The target was a UspA domain-containing protein.

Target sequence: MTVAVAHHDSPEGHAALRAGAELARRLGGDLAILHVLDDDLTGDVEAARLDAGGRVARAIEGLGEEIRHSVHVVAAGGDVAQALIDLSTESDAEMLVIGSRRRSPVGKLLMGSVVQRVVLDSPVPVLVVKP

Starting minibinder sequence: HPEKPKITVTVDKDGLITIEAENLPKNIILRARITTKDGEEFPLFVKSPNAFLFVKFPSPDGKPVAKVIIELKDLDEDKFKKVSPKVVQ

All structures and binding outcomes here were computed by a predictive model, and none was measured in an experiment.

Variant 1 introduced F42L and F45P into the starting design, which served as the reference. Predicted binding was weaker. In the binder's fourth strand, F42 had rested on target V129, while F45 had lain against target M111, V119 and V128 and formed a backbone hydrogen bond with target V126. The variant could not be placed reliably. Proline lacks an amide hydrogen and may have disrupted strand pairing, although its effect was not separated from that of F42L.

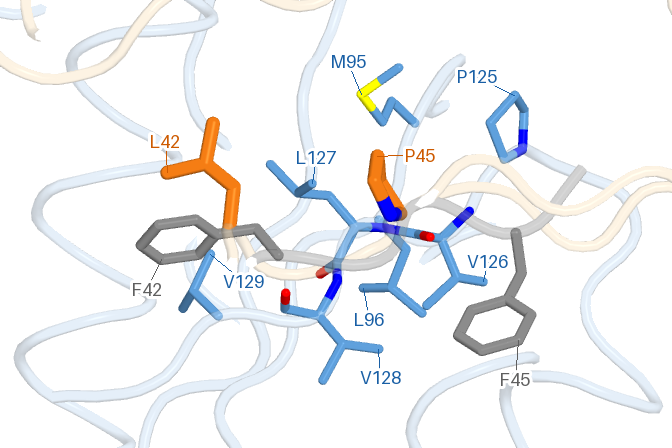
F45P and F42L overlaid on the reference pose by target V126, V128 and V129, with old side chains gray, new ones orange and target residues blue. In every panel, a dashed line is a polar contact in that particular model; the text goes by what most predictions agree on, which may be fewer bonds.

Variant 2 combined E41W, F42Y and K47S, and was inferior by the score. In the reference, these fourth-strand residues had respectively grazed target K130, packed against target V129 and hydrogen-bonded to the backbone of target L120. No dependable binding mode emerged, so the cost of the larger side chains could not be distinguished from that of shortening the lysine.

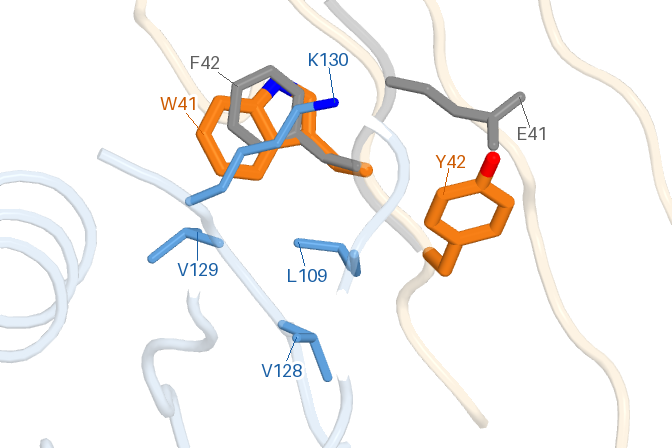
F42Y and E41W overlaid on the reference pose near target V128, V129 and K130.

Variant 3 carried E41P, F42Y and G62A. It was expected to be a weaker binder. Binder E41 had lightly touched target K130, F42 had covered target V129, and the loop residue G62 had brushed target E22 and R26. The new complex was too uncertain to interpret, though a proline in the pairing strand was one plausible cause.

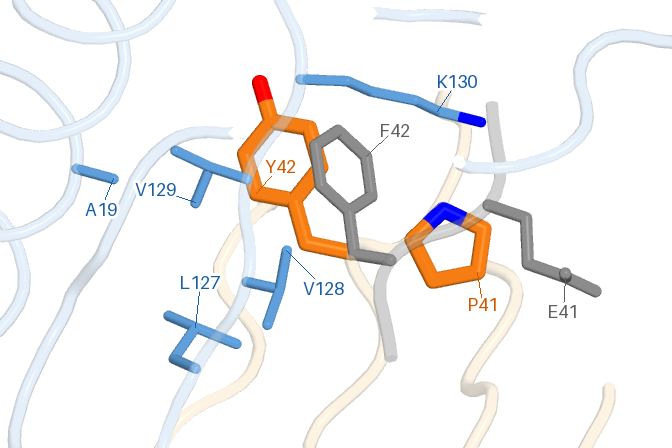
F42Y and E41P beside target L127, V128, V129 and K130.

With E41Q, L44P and V55P, variant 4 had weaker predicted binding. Binder L44 had packed against target L127, and V55, in the fifth strand, against target P125, whereas E41 had only skimmed target K130. The variant found no convincing position on the target. Prolines in both strands may have distorted the sheet that presented these hydrophobic side chains.

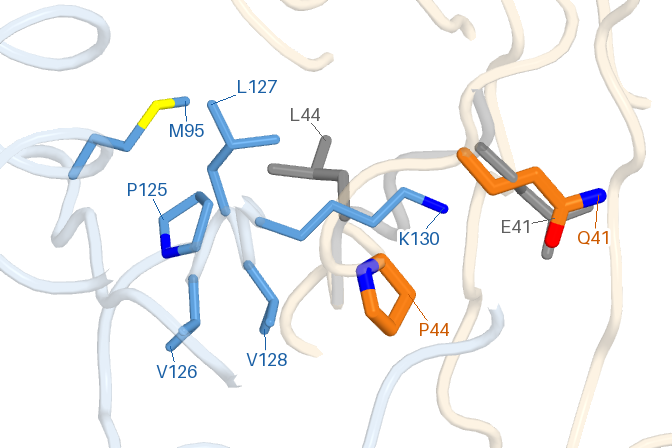
L44P and E41Q overlaid on the reference pose near target M95, P125, L127 and K130.

The mutations in variant 5, L16F, E40Q and F57E, were together expected to hurt. Binder E40 had formed a salt bridge with target R102 and F57 had leaned on target M95, while L16 had no consistent partner. The variant's placement was unreliable. Neutralizing the salt bridge or putting a carboxylate against methionine could each have contributed.

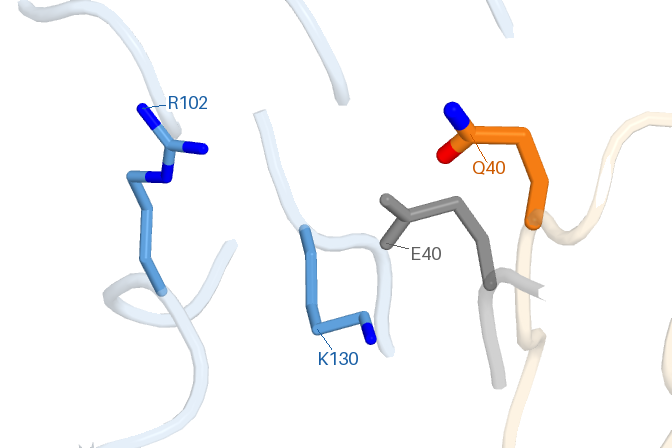
E40Q with target R102 and K130.

Variant 6 contained D14S, K47R and P58K, and by the score it was inferior to the reference. The backbone of binder D14, in a loop, had hydrogen-bonded to target R26, K47 had bonded to the backbone of target L120, and P58 had nestled against target L23 and R26. No trustworthy pose remained. Repulsion between the new lysine and target R26 was a possible explanation.

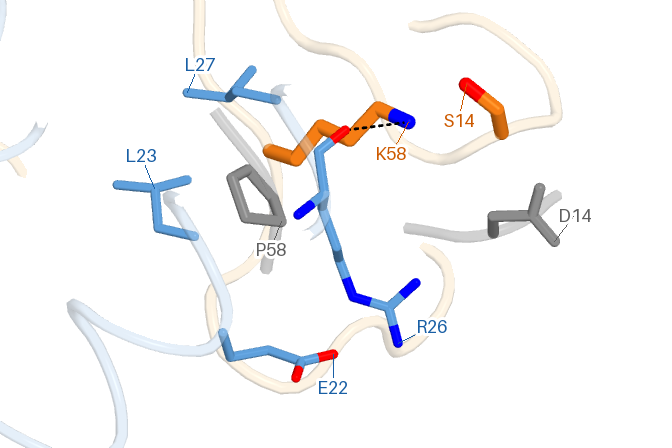
P58K and D14S near target E22, L23, R26 and L27.

Variant 7 paired F42T with P58D and was expected to be a weaker binder. Both mutations put polar groups at packing positions: binder F42 had met target V129, and P58 had met L23 and R26 on a target helix. Loss of nonpolar surface may have mattered, but the modelled complex was too uncertain to show it. The starting design remained the reference.

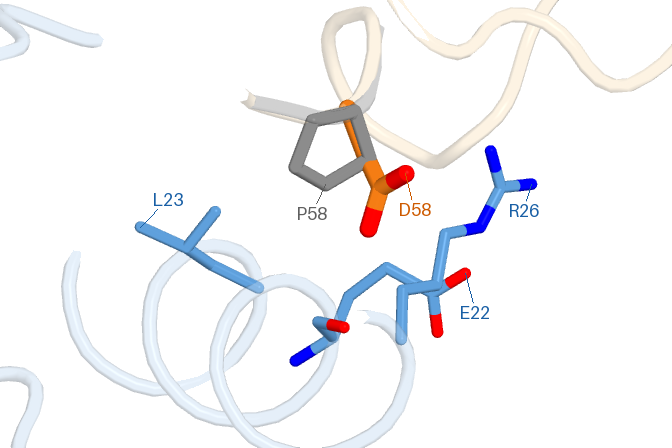
P58D overlaid on the reference pose beside target E22, L23 and R26.

Variant 8 made the single mutation I29L, and predicted binding was stronger. In the binder's third strand, isoleucine had packed against target L120, whereas leucine only brushed V119 and L120 on that helix. The position stayed hydrophobic, in keeping with its partners, but the lighter contacts did not explain the gain. This variant became the reference.

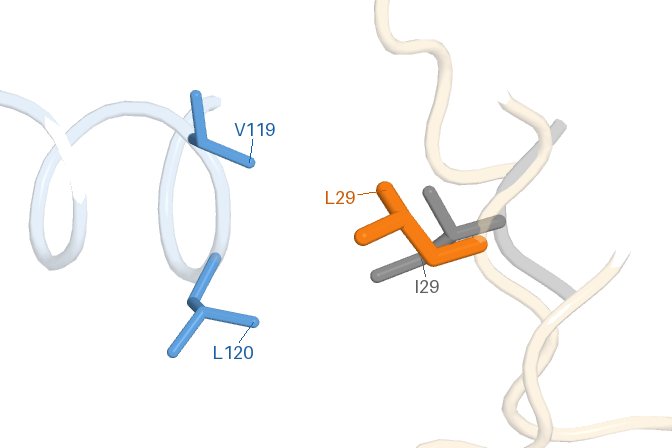
I29L next to target V119 and L120.

Variant 9 added R31N, L44I and F45M, a set that was expected to hurt. The binder shifted along the target. F45 had packed against target M111, V119 and V128 and paired with the backbone of target V126. M45 instead touched target L109 and V128 and took over the backbone bond to V128 from binder P43, while K47 now paired with target V126. I44 kept target L127 but lost target P125, and position 31 had no lasting contact in either form. The strand had evidently slipped in register, perhaps because the phenyl ring had helped to anchor it.

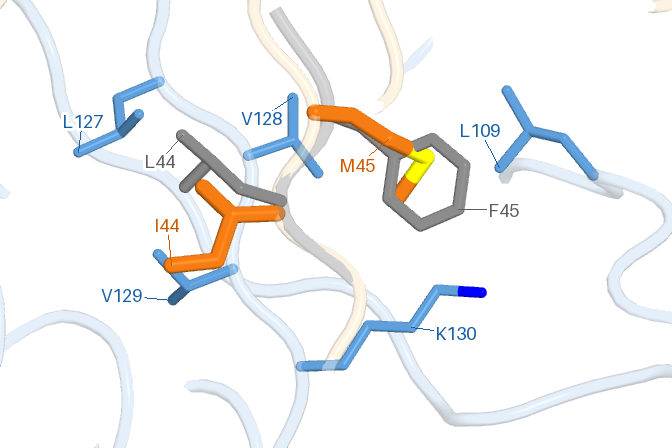
F45M and L44I near target L109, L127 and V128, with the old binder overlaid on the new pose.

Variant 10 brought in P43E and L44V. Predicted binding was much stronger. Binder E43 kept the backbone hydrogen bond to target V128, though not the proline's packing against it. V44 lay against target M95 and L127, where leucine had met target P125 and L127. Removing proline restores a backbone amide hydrogen, and valine favors extended strands, so a more regular pairing edge was a reasonable inference. Neither mutation was tested alone, and both were carried into the new reference.

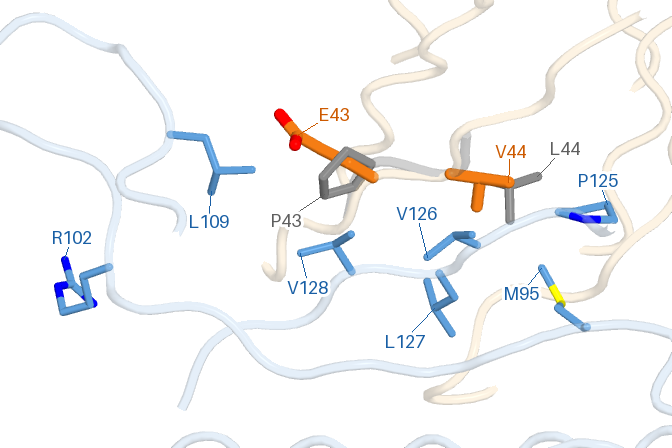
L44V and P43E with target M95, P125, L127 and V128.

In variant 11, P60L and G62Q left predicted binding about the same. Binder loop position 60 exchanged target A19 and L127 for target V129, and Q62 packed against target R26, which glycine had only grazed. Elsewhere, binder V44 and F57 lost target M95, and P58 lost target L27. Gains and losses may have cancelled, and the reference was retained.

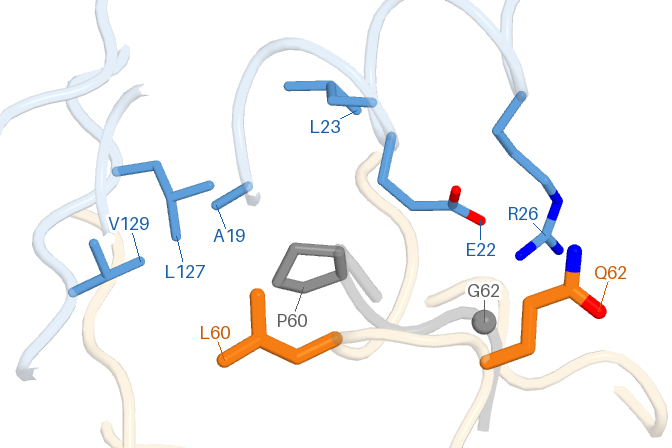
P60L and G62Q among target A19, R26, L127 and V129.

Variant 12, with F57P alone, was far inferior by the score. The phenyl ring in the binder's fifth strand had rested on target M95, whereas proline found no steady partner. The pose moved: binder V44 lost target M95 and L127, and V55 lost target P125, while L53 and F54 reached target P125 and L27, respectively. Since variant 11 had lost the M95 contacts with no net cost, distortion of the strand or loss of the ring's bulk seemed likelier causes than that contact alone.

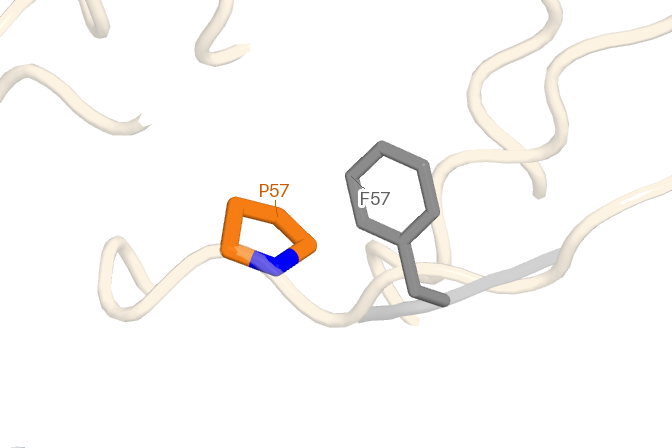
F57P with the old binder overlaid on the new pose and no target residue near enough to draw.

Variant 13 made the mutation L16I and was about level with the reference by the score. Neither side chain at this position in the binder's second strand touched the target consistently, which fitted the lack of effect. The reference stayed as it was.

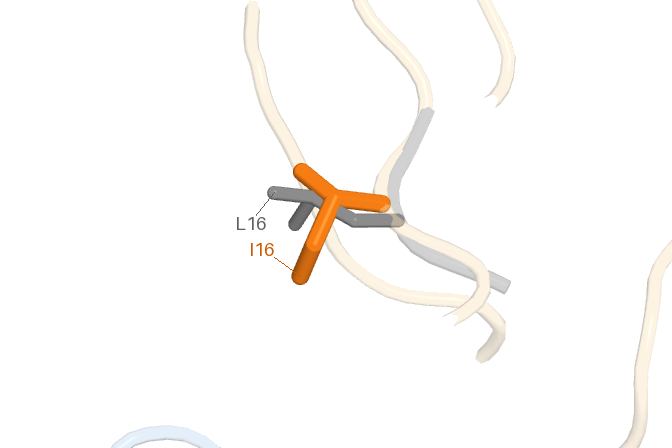
L16I, with no target residue close enough to be shown.

Variant 14 combined E43D, F45A and D61G, and was expected to be a much weaker binder. Binder positions 43 and 45 kept their backbone bonds to target V128 and V126, and the backbone of G61 bonded to target E22, which aspartate had scarcely reached. A45 still touched target V119 but no longer target V128. Binder V44, P58 and P60 also lost target M95, L27 and L127, respectively. Backbone pairing apparently could not make up for thinner packing, although no single mutation could be blamed.

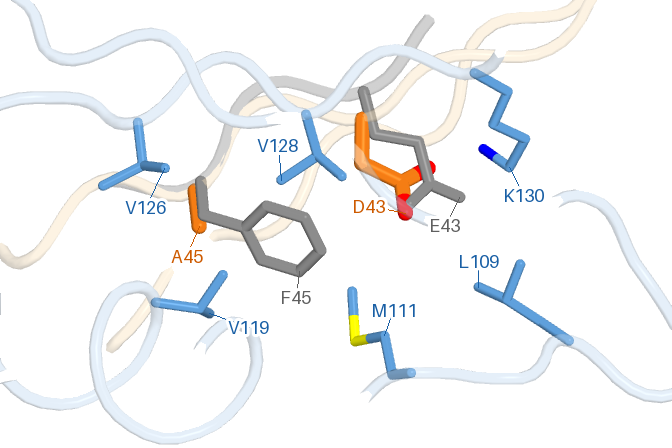
F45A and E43D near target V119, V126, V128 and K130.

Variant 15 carried L29I, V55E and P58S, and predicted binding was essentially unchanged. Binder position 29 moved from target V119 to L120, and E55 still lay against target P125. S58 replaced the proline's packing on target L23, R26 and L27 with a hydrogen bond to R26. Binder E43 gained target L109, while V44 and P60 lost target M95 and L127, respectively. Positions 55 and 58 seemed to tolerate these polar residues, though opposing effects could have been hidden. None of the mutations was kept.

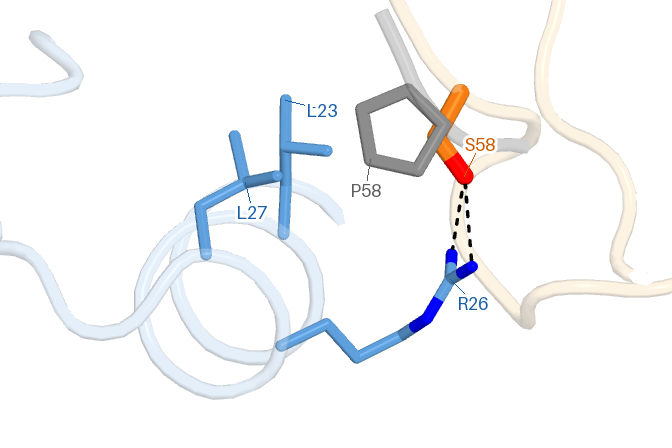
P58S beside target L23, R26 and L27.

The mutations of variant 16, L16I, I34F and F80Y, were together expected to help. Binder I16 now grazed target R26, but position 34 in the third strand and position 80 in a loop had no regular target contact before or after. Binder V44 lost target M95. These contacts did not account for the gain. L16I alone had been neutral, which suggested a role for one or both aromatic mutations, perhaps within the binder's own fold. All three passed into the reference.

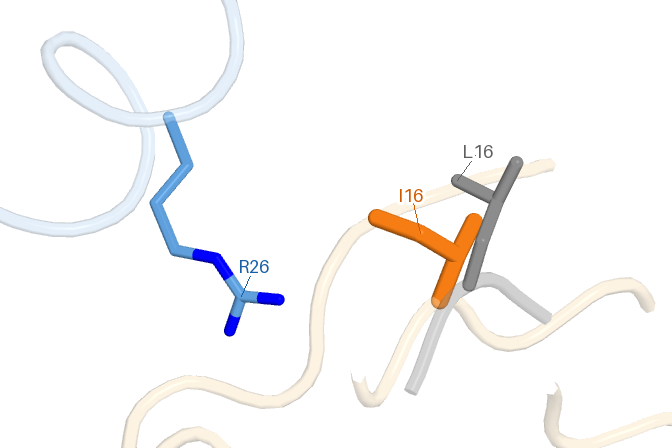
L16I next to target R26.

Variant 17 introduced K47F, and predicted binding was far weaker. The binder's lysine had hydrogen-bonded to the backbone of target L120, and with phenylalanine the binder had no reliable placement. A phenyl ring cannot donate such a bond and may have crowded the target helix. Serine and arginine had also appeared here in variants with weaker predicted binding, though alongside other mutations, so lysine's particular reach and shape may have mattered.

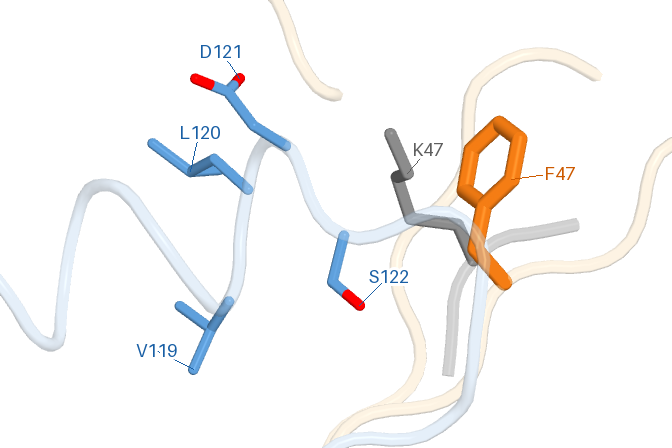
K47F overlaid on the reference pose by target V119, L120, D121 and S122.

With F45N, V46S and P58K, variant 18 was far inferior by the score. Binder N45 kept target V119 and the backbone bond to target V126 but lost the packing on target V128. S46 still touched target P125, as valine had. K58 gave up target L23 and L27 and formed a salt bridge with target E22, but sat close to the like charge of target R26, which lost its bond to binder D14. The salt bridge was probably outweighed by that repulsion, by polar groups facing a hydrophobic surface, or by both.

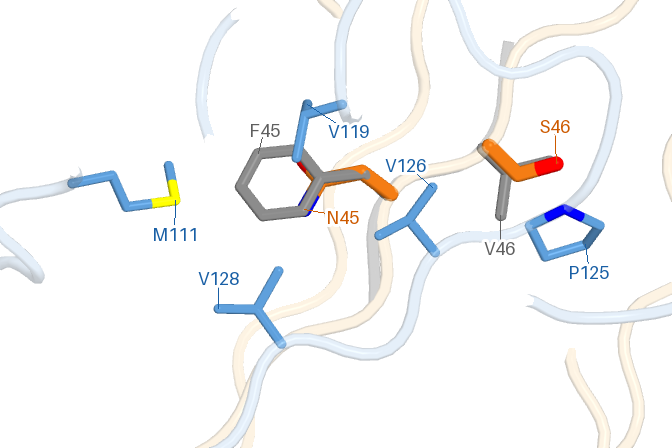
F45N and V46S with target V119, P125, V126 and V128.

Variant 19 paired E43D with K73P, which was expected to hurt considerably. Binder E43 had made both a backbone bond to target V128 and a salt bridge with target K130, and the shorter aspartate kept only the former. In the binder's sixth strand, P73 lost the lysine's faint touch on target L120. Binder R31 gained hydrogen bonds to target S104 and the backbones of target P105 and K108, without rescuing the result. The lost salt bridge and the poor strand preferences of both new residues were plausible causes.

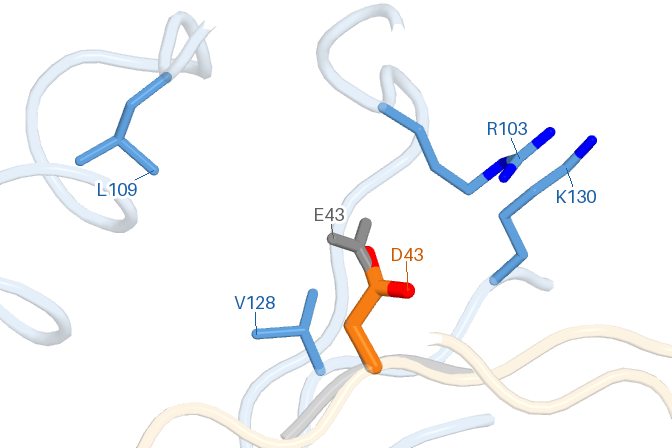
E43D near target R103, L109, V128 and K130.

The best design overall was variant 16, which carried L16I, I29L, I34F, P43E, L44V and F80Y. It was expected to be a much stronger binder than the starting design, and its interface was modelled with confidence.

Final sequence: HPEKPKITVTVDKDGIITIEAENLPKNILLRARFTTKDGEEFEVFVKSPNAFLFVKFPSPDGKPVAKVIIELKDLDEDKYKKVSPKVVQ

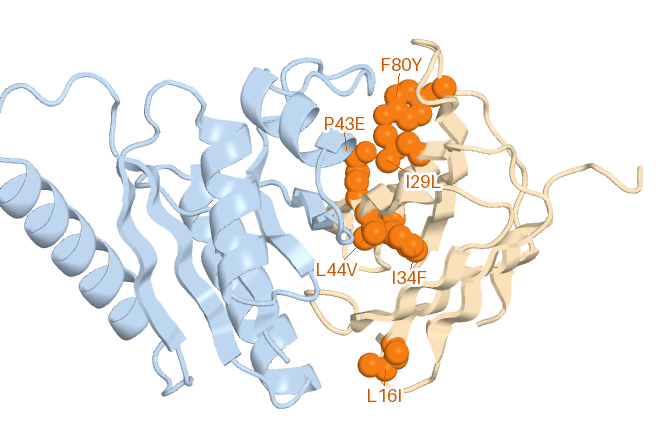
The whole final complex, with the target pale blue, the binder pale orange and the side chains that differ from the start as orange spheres.

The predictions favored a binder whose fourth strand paired with the target backbone, position 43 with target V128 and position 45 with target V126. The preferred side chains were phenylalanine at 42 over target L127 and V129, glutamate at 43 reaching target K130, valine at 44 on target L127, phenylalanine at 45 against target V119 and V128, and valine at 46 on target P125. Polar contacts flanked this stretch, with binder E41 bridging to target R102 and K47 bonding to the backbone of target L120. Alongside it, binder V55 and F57 covered target P125 and M95, P58 and P60 packed around target L23, and the backbones of D14 and S59 held target R26.

Single mutations supported leucine at 29, lysine at 47 and phenylalanine at 57 most directly, while the other preferences rested on combined mutations and modelled contacts. Positions 55, 58 and 60 showed some latitude. The predictions disfavored new prolines in the binder's strands, replacing the ring at 45, shortening the acid at 43, an aromatic residue at 47, and a charged residue at 58 beside target R26.